Student: A phenylalanine sits on a strand in the middle of this site. The target is bacterial large ribosomal subunit protein uL18, and its partner is a 68-residue minibinder.

Target sequence: MSQVDKTARRQKIKARSRAVVRGTQERPRLCVFRSLSQIYAQLIDDESGKTLMAASSMSKENAGLTGTKSEVSAAIGKQIAEKALAQGISRVVFDRNGFRYHGRIKALADGAREAGLIF

Starting binder: SEVEEEAIKVIKRAFKELAEYLKGRRSERYIKAFERLFKRAYRLYENGKITDSQFFRLAQKIYYRFEQ

Structure prediction before any mutation:
């Protein structure tokens, strides 16, 4: 493989890794915000720029939610998945840009998949 | 909308929490830079220059940069 071929291939891979994940109303973007104490998930329609639905460890419905931060995160993943399925949304695009896929974020994603969300 | 308002509240509380956490762990200059970046991002959103989606992504970027 020539030096030019390696350079062009590297630039193509780099450009692909910079692509912004985009959601639609039919297949929204699952996006996660993790703070020091809380976790929040939302489904976003990037065509309208609107958040379609959300689940938050801070909400009143979750005042009795207990466990480790990972267990709470998995429960929030289950909740966002259940809300989506109730509205006929089974497929999402998980936003992987700019975060590490492990810990509480992975736990949330696993919970969403276990509840039936496809991504 | 109600969902969009909830997202804004979550982000604002998280930034306040992180600013408090950083006190005593980072310089005042560091914390002011964090707060200035958030204020700029929020003003863009408030003025309609960026969407809710763009604001959420930008706020996430700022938060994780300064959490380190």
């Amino acid at each position: 493989m020539s030096q030019v071929d390696k350079t062009a291939r590297r630039q193509k891979i780099k450009a692909r890794s910079r692509a912004v994940v985009r959601g639609t109303q039919e297949r929204p973007r699952l996006c996660v915000f993790r703070s020091l104490s809380q976790i929040y998930a939302q489904l976003i329609d990037d065509e309208s720029g609107k958040t379609l639905m959300a689940a938050s460890s801070m909400s009143k419905e979750n005042a009795g939610l207990t466990g480790t931060k990972s267990e709470v995160s998995a429960a929030i993943g289950k909740q966002i998945a259940e809300k989506a399925l109730a509205q006929g949304i089974s497929r999402v695009v998980f936003d992987r840009n700019g975060f590490r896929y492990h810990g509480r974020i992975k736990a949330l994603a696993d919970g969403a998949r276990e509840a039936g969300l496809i991504f | 909308s109600e969902v969009e308002e909830e997202a804004i509240k979550v982000i604002k509380r998280a930034f306040k929490e992180l600013a408090e956490y950083l006190k005593g762990r980072r310089s005042e200059r560091y914390i002011k830079a964090f707060e200035r970046l958030f204020k700029r991002a929020y003003r863009l959103y408030e003025n309609g220059k960026i969407t809710d989606s763009q604001f959420f992504r930008l706020a996430q970027k700022i938060y994780y940069r300064f959490e380190q």

How do they fit together?

Tutor: That residue is the target's F33, and binder helices 1 and 3 lie across it and the neighboring strands and loops. Every structure and binding outcome here is a computer prediction, with nothing measured. Each variant is compared with the parent sequence, meaning the best design up to that point.

Student: Should A14Y+E17Y bind worse than the parent sequence?

Tutor: Yes, it is predicted to bind far worse. In helix 1, A14 rests against target F33, while E17 touches target L36 and hydrogen-bonds to target S37. The variant has no reliable placement, so its contacts are unknown. Two bulky rings may crowd this loop, but neither change can be blamed alone.

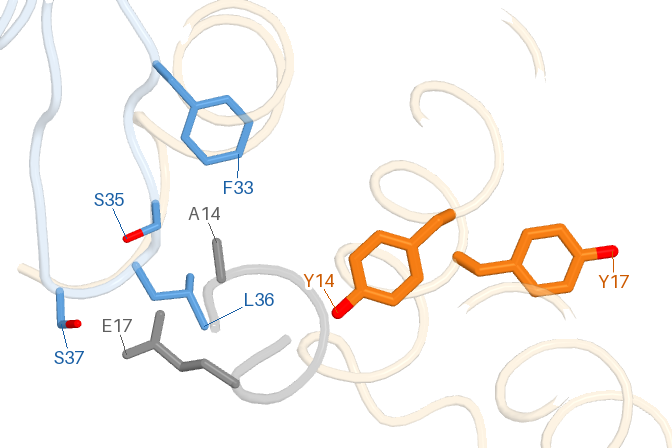
A14Y+E17Y overlaid on the parent's pose near target F33, S35, L36 and S37, with old side chains gray, new ones orange and target residues blue. Throughout, dashed lines are the polar contacts of just the one model drawn; the text counts only contacts that most of the models share.

Student: Does E17F+R57K weaken or strengthen the binder's grip?

Tutor: It greatly weakens the predicted grip, leaving no trustworthy bound structure. Phenylalanine cannot supply the side-chain hydrogen bond of binder E17. In helix 3, R57 forms a salt bridge with target D95 and a hydrogen bond to the backbone of target V21. Lysine keeps the charge but is shorter, with fewer hydrogen-bond donors, so either change could be costly.

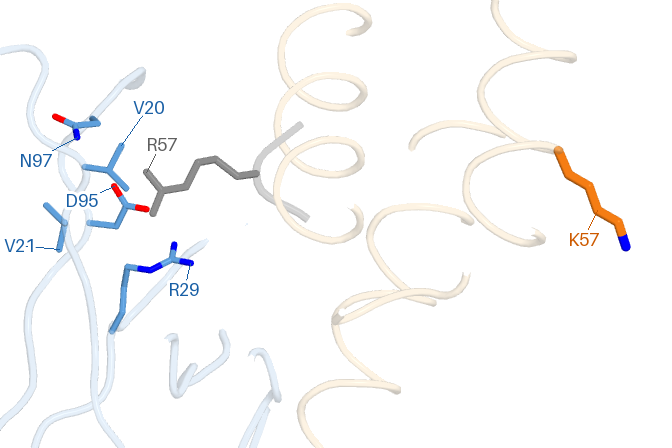
R57K overlaid on the parent's pose near target V21, R29 and D95.

Student: Is Y63Q+E67W expected to keep, gain or lose binding?

Tutor: It is expected to lose a great deal. In helix 3, Y63 lies against target F33 and S35 and hydrogen-bonds to the target backbone at L36. Glutamine still touches F33 but bonds to the backbone of target R34 instead. Tryptophan covers target R34, S35 and L36, yet gives up the salt bridge from binder E67 to R34. The added surface apparently cannot offset the combined losses.

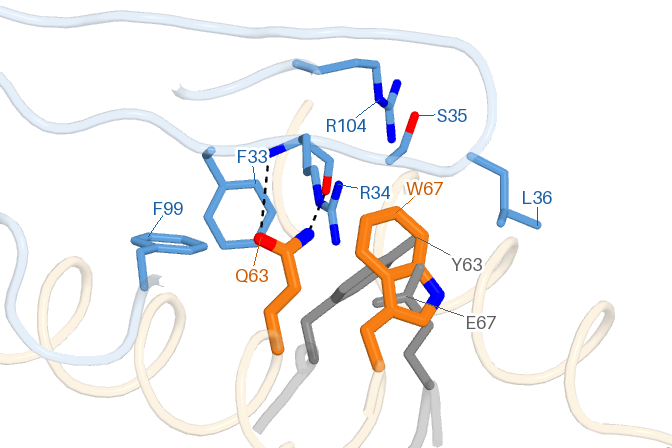
Y63Q+E67W beside target F33, R34, S35 and L36.

Student: Does F56M impair binding?

Tutor: Yes, predicted binding is severely impaired. Binder F56 reaches from helix 3 to the target's strand residues C31, V32, F33, Y40 and Q42. With methionine, the binder cannot be placed with confidence. Since methionine is also hydrophobic, the patch probably needs the breadth and rigidity of a ring.

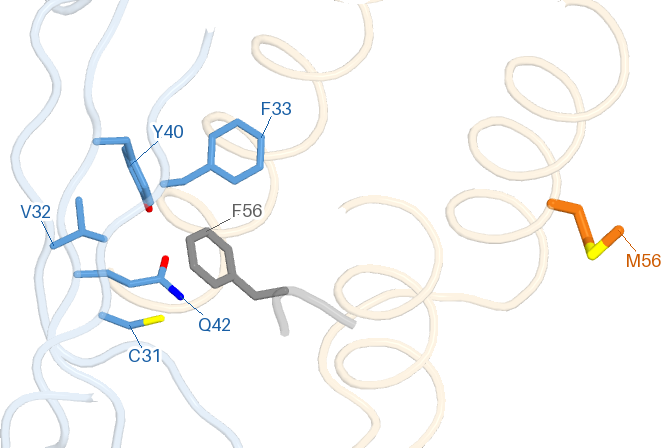
F56M overlaid on the parent's pose among target C31, V32, F33, Y40 and Q42.

Student: I need a binder at least as good as the parent sequence. Does A14T+R57W clear that bar?

Tutor: No, it is predicted to fall far short. Threonine keeps the contact with target F33 and adds target S35, while binder E17 loses touch with target L36. Tryptophan leans on target N97 and forfeits arginine's links to target D95 and V21. Losing those polar links is a plausible cost, though threonine may contribute.

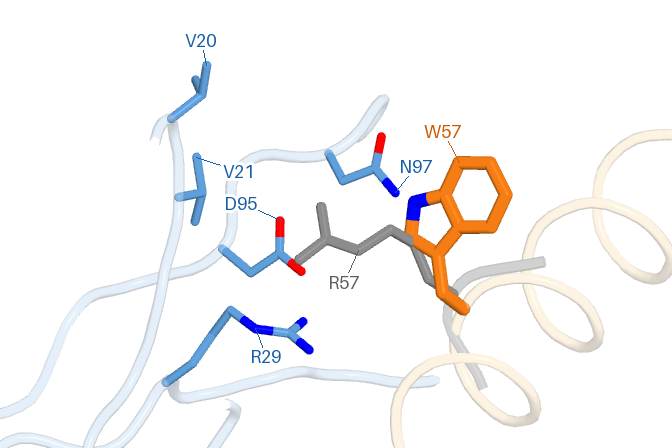
R57W near target V21, R29, D95 and N97.

Student: Should A14T+Y64Q bind worse than the parent sequence?

Tutor: Yes, the prediction is worse. Threonine again adds target S35, and binder E17 again leaves target L36. In helix 3, Y64 contacts target R34 and hydrogen-bonds to its backbone; glutamine instead meets target F99, as binder Q60 now does too. The two changes' effects cannot be separated.

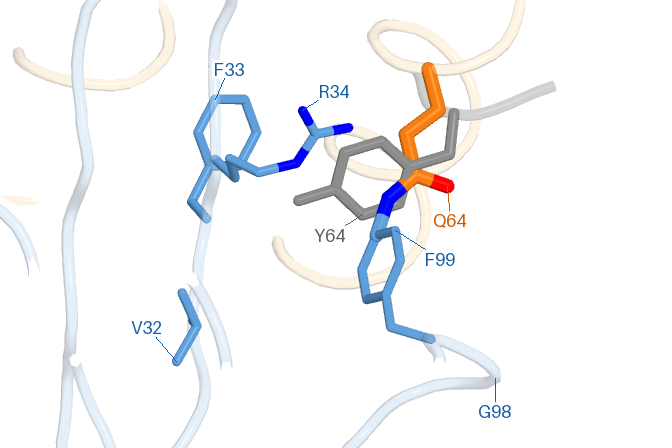
Y64Q near target R34, G98 and F99.

Student: Does R13M+Q60A weaken or strengthen the grip?

Tutor: It strengthens the predicted grip, and both changes enter the parent sequence. In helix 1, methionine keeps arginine's contact with target M58. In helix 3, alanine gives up glutamine's hydrogen bond to the backbone of target V32 but nestles among target F33, N97 and F99. Binder K9 also reaches M58, and binder E17 gains a hydrogen bond to target S35. Nonpolar side chains may suit these largely hydrophobic neighbors, though neither change is tested alone.

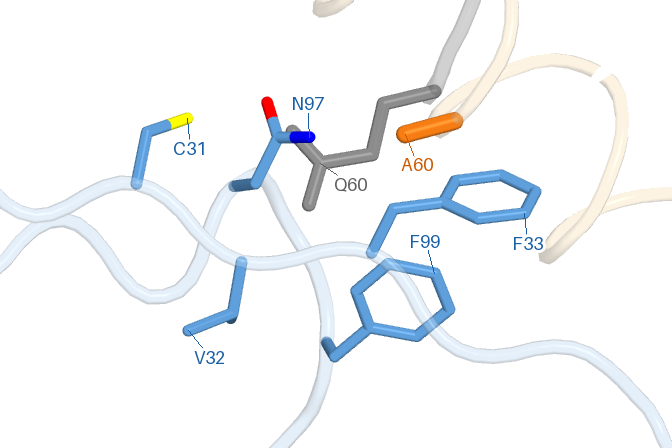
Q60A among target V32, F33, N97 and F99.

Student: Is Y64V+E67G expected to keep, gain or lose binding?

Tutor: A large loss is expected. Binder Y64 now rests on target F99, and valine keeps that contact while adding target G98. Glycine makes no lasting contact, so binder E67's salt bridge to target R34 disappears, along with its contact with target L36. Binder A60 also parts from F99. The missing charge and glycine's tendency to loosen helices could both matter.

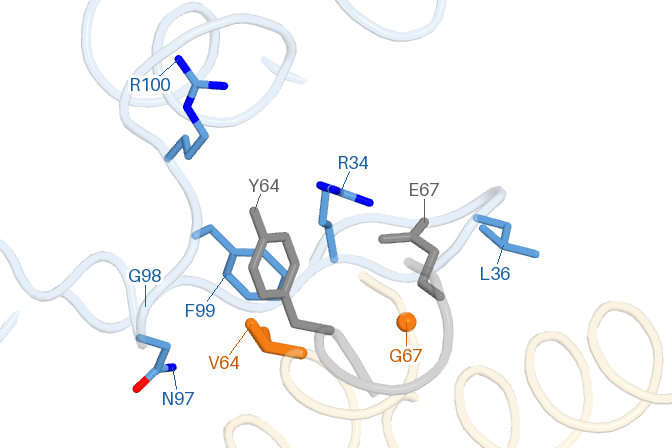
Y64V+E67G near target R34, L36, G98 and F99.

Student: Does Y63F+E67Y impair binding?

Tutor: Yes, computed binding drops sharply. Phenylalanine sits against target F33, S35 and L36 but lacks the hydroxyl for bonding to the L36 backbone. Tyrosine at binder position 67 touches L36 without bridging to target R34. Both rings make contact, which suggests that one or both of the lost polar links matter.

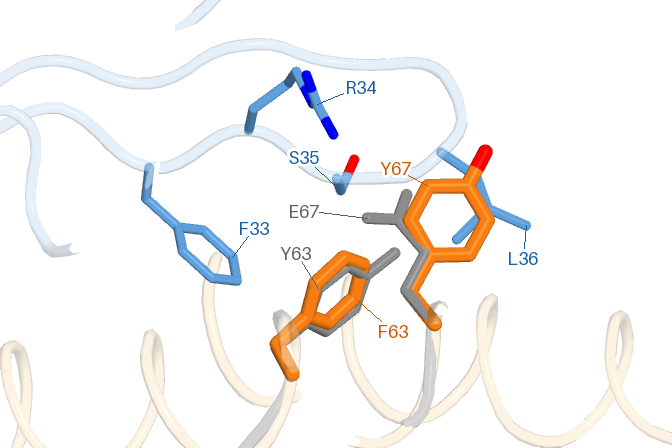
Y63F+E67Y near target F33, R34, S35 and L36, with the parent overlaid on the new pose.

Student: Is V3Y+V10F at least as good as the parent sequence?

Tutor: Yes, it is predicted to surpass it, so both helix 1 changes carry forward. Binder V3 touches only target T51, whereas tyrosine extends along target L52, M53 and A54 too. At binder position 10, phenylalanine keeps valine's contacts with target F33, Y40 and M58 and adds target S35, Q38 and I39. Neighboring binder I11 and M13 also gain contacts, so the helix seems to fit more fully.

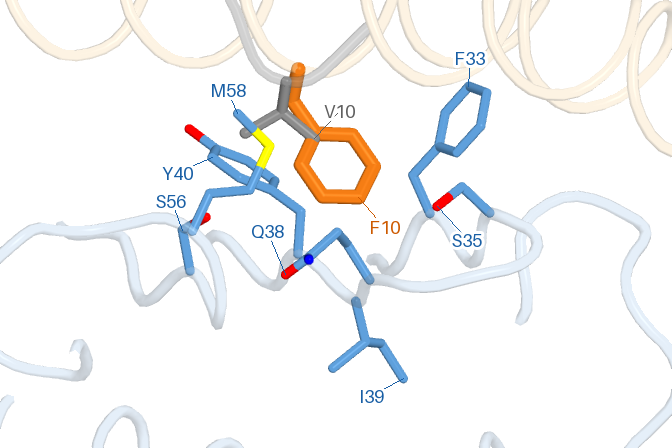
V10F among target F33, S35, Q38, I39, Y40 and M58.

Student: Should F10M bind worse than the parent sequence?

Tutor: Yes, it is modelled as worse. Methionine retains target F33, Y40 and M58 but misses target S35, Q38 and I39, and binder M13 loses Q38 as well. A flexible chain probably fills this space less completely than a flat ring.

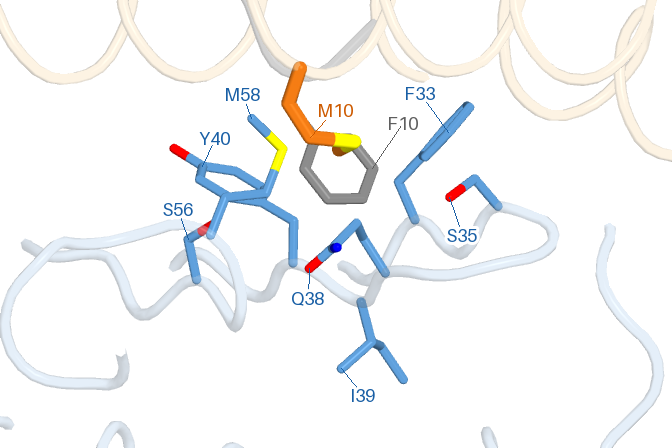
F10M among target F33, Q38, Y40 and M58.

Student: Does F10I weaken or strengthen the grip?

Tutor: The predicted grip is much weaker, and no dependable bound arrangement emerges. Isoleucine branches near the backbone and probably cannot span target F33, Q38 and Y40 as the ring does. The contacts don't explain why the similar valine allows a defined complex in earlier designs.

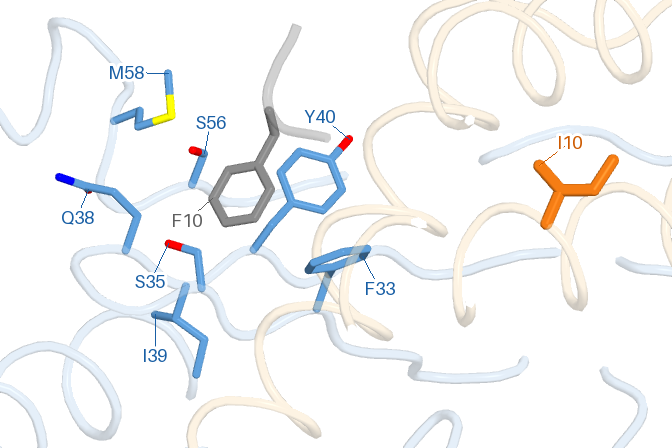
F10I overlaid on the parent's pose near target F33, Q38, Y40 and M58.

Student: Is Y3V+M13E expected to keep, gain or lose binding?

Tutor: It is expected to keep about the same binding, and the parent sequence stays unchanged. Valine retreats to target T51 alone, while glutamate keeps target M58 but drops target Q38. Unless the changes offset each other, both positions look tolerant, which hints that binder F10 supplies most of the gain in V3Y+V10F.

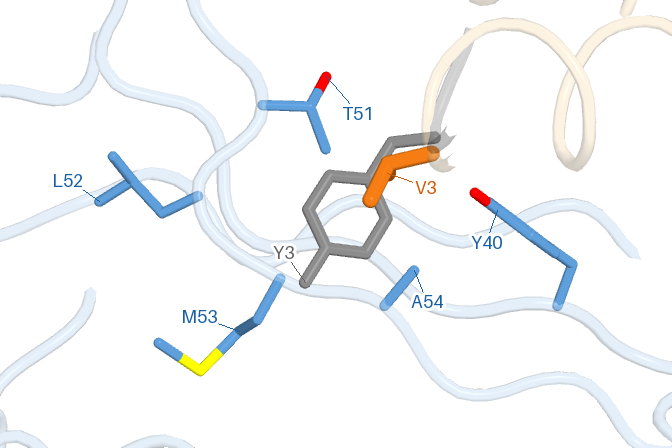
Y3V beside target T51, L52, M53 and A54.

Student: Does E17V impair binding?

Tutor: Yes, heavily, according to the prediction. Binder E17 now hydrogen-bonds to target S35 and S37 and to the target backbone at L36 and S37. Valine leaves the binder's placement uncertain. Its short, nonpolar side chain cannot accept hydrogen bonds, so the carboxylate probably anchors helix 1 to this loop.

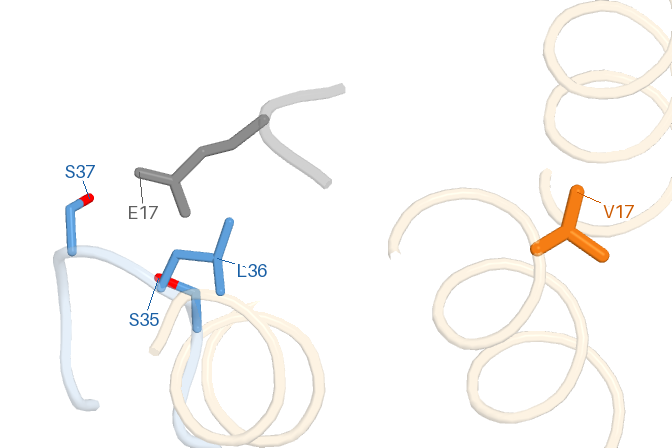
E17V overlaid on the parent's pose beside target S35, L36 and S37.

Student: Does A14M at least match the parent sequence?

Tutor: No, its predicted binding falls far below. Alanine touches target F33, whereas methionine meets target S35 instead. Binder E17 loses its bond to the backbone of target S37, and binder F56 loses target C31. A longer side chain here may wedge the surfaces apart.

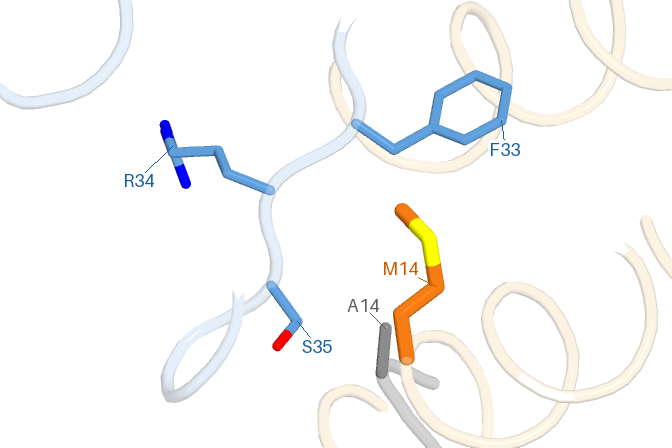
A14M beside target F33, R34 and S35.

Student: Should Y64V alone bind worse than the parent sequence?

Tutor: No, it is predicted to bind better, and the change is kept. Tyrosine contacts target F99 and R100; valine keeps only F99, while binder A14 gains target S35. A compact hydrophobic group may let the binder settle better, though the contacts don't fully explain the gain. This points toward glycine as the liability in Y64V+E67G, although the parent sequence differs there.

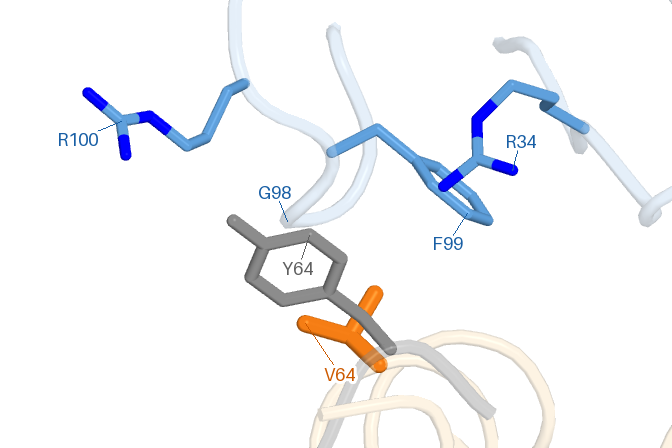
Y64V near target G98, F99 and R100.

Student: Does K9I+E17T weaken or strengthen the grip?

Tutor: It weakens the modelled grip. Neither lysine nor isoleucine at position 9 of helix 1 holds a stable target contact here. Threonine only grazes target L36, and glutamate's hydrogen bonds to that loop vanish. Though polar, threonine is probably too short to replace them, making it the likelier cause.

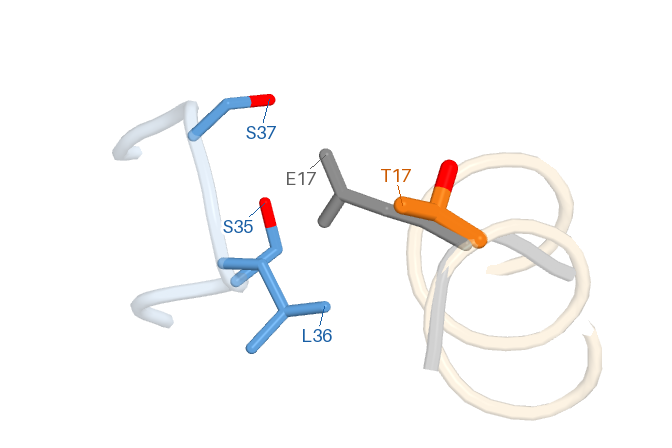
E17T beside target S35, L36 and S37.

Student: Which design comes out best overall?

Tutor: The one carrying V3Y+V10F+R13M+Q60A+Y64V. It is predicted to bind far better than the starting binder, with a confidently modelled interface.

Its sequence: SEYEEEAIKFIKMAFKELAEYLKGRRSERYIKAFERLFKRAYRLYENGKITDSQFFRLAAKIYVRFEQ

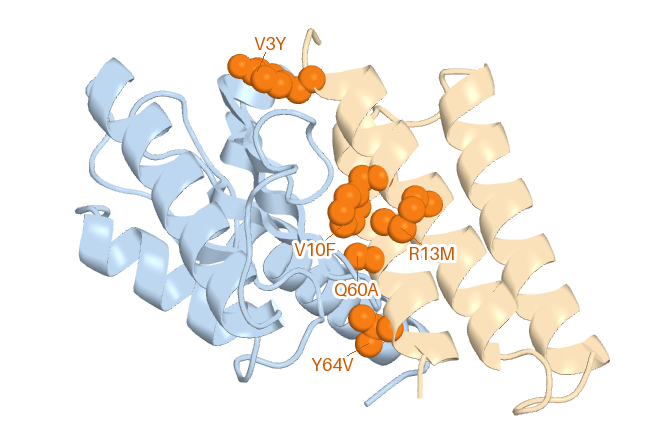
The whole final complex, with the target pale blue, the binder pale orange and side chains that differ from the start as orange spheres.

Student: What does this target want from a binder?

Tutor: The predictions favor phenylalanines at binder positions 10 and 56, covering the strands around target F33 and Y40, and glutamate at binder position 17 to hydrogen-bond with the target loop from S35 to S37. They favor small side chains nearby in the binder: alanine at 14, valine at 64 and, on paired evidence only, alanine at 60.

They also favor keeping binder R57 and E67 for salt bridges to target D95 and R34, and binder Y63 for its bond to the target backbone, although each is altered only in combinations. Binder positions 3 and 13 appear more forgiving. The changes to avoid in the binder are replacing the rings at 10 or 56 with aliphatic chains, adding bulk at 14, and removing the carboxylate at 17.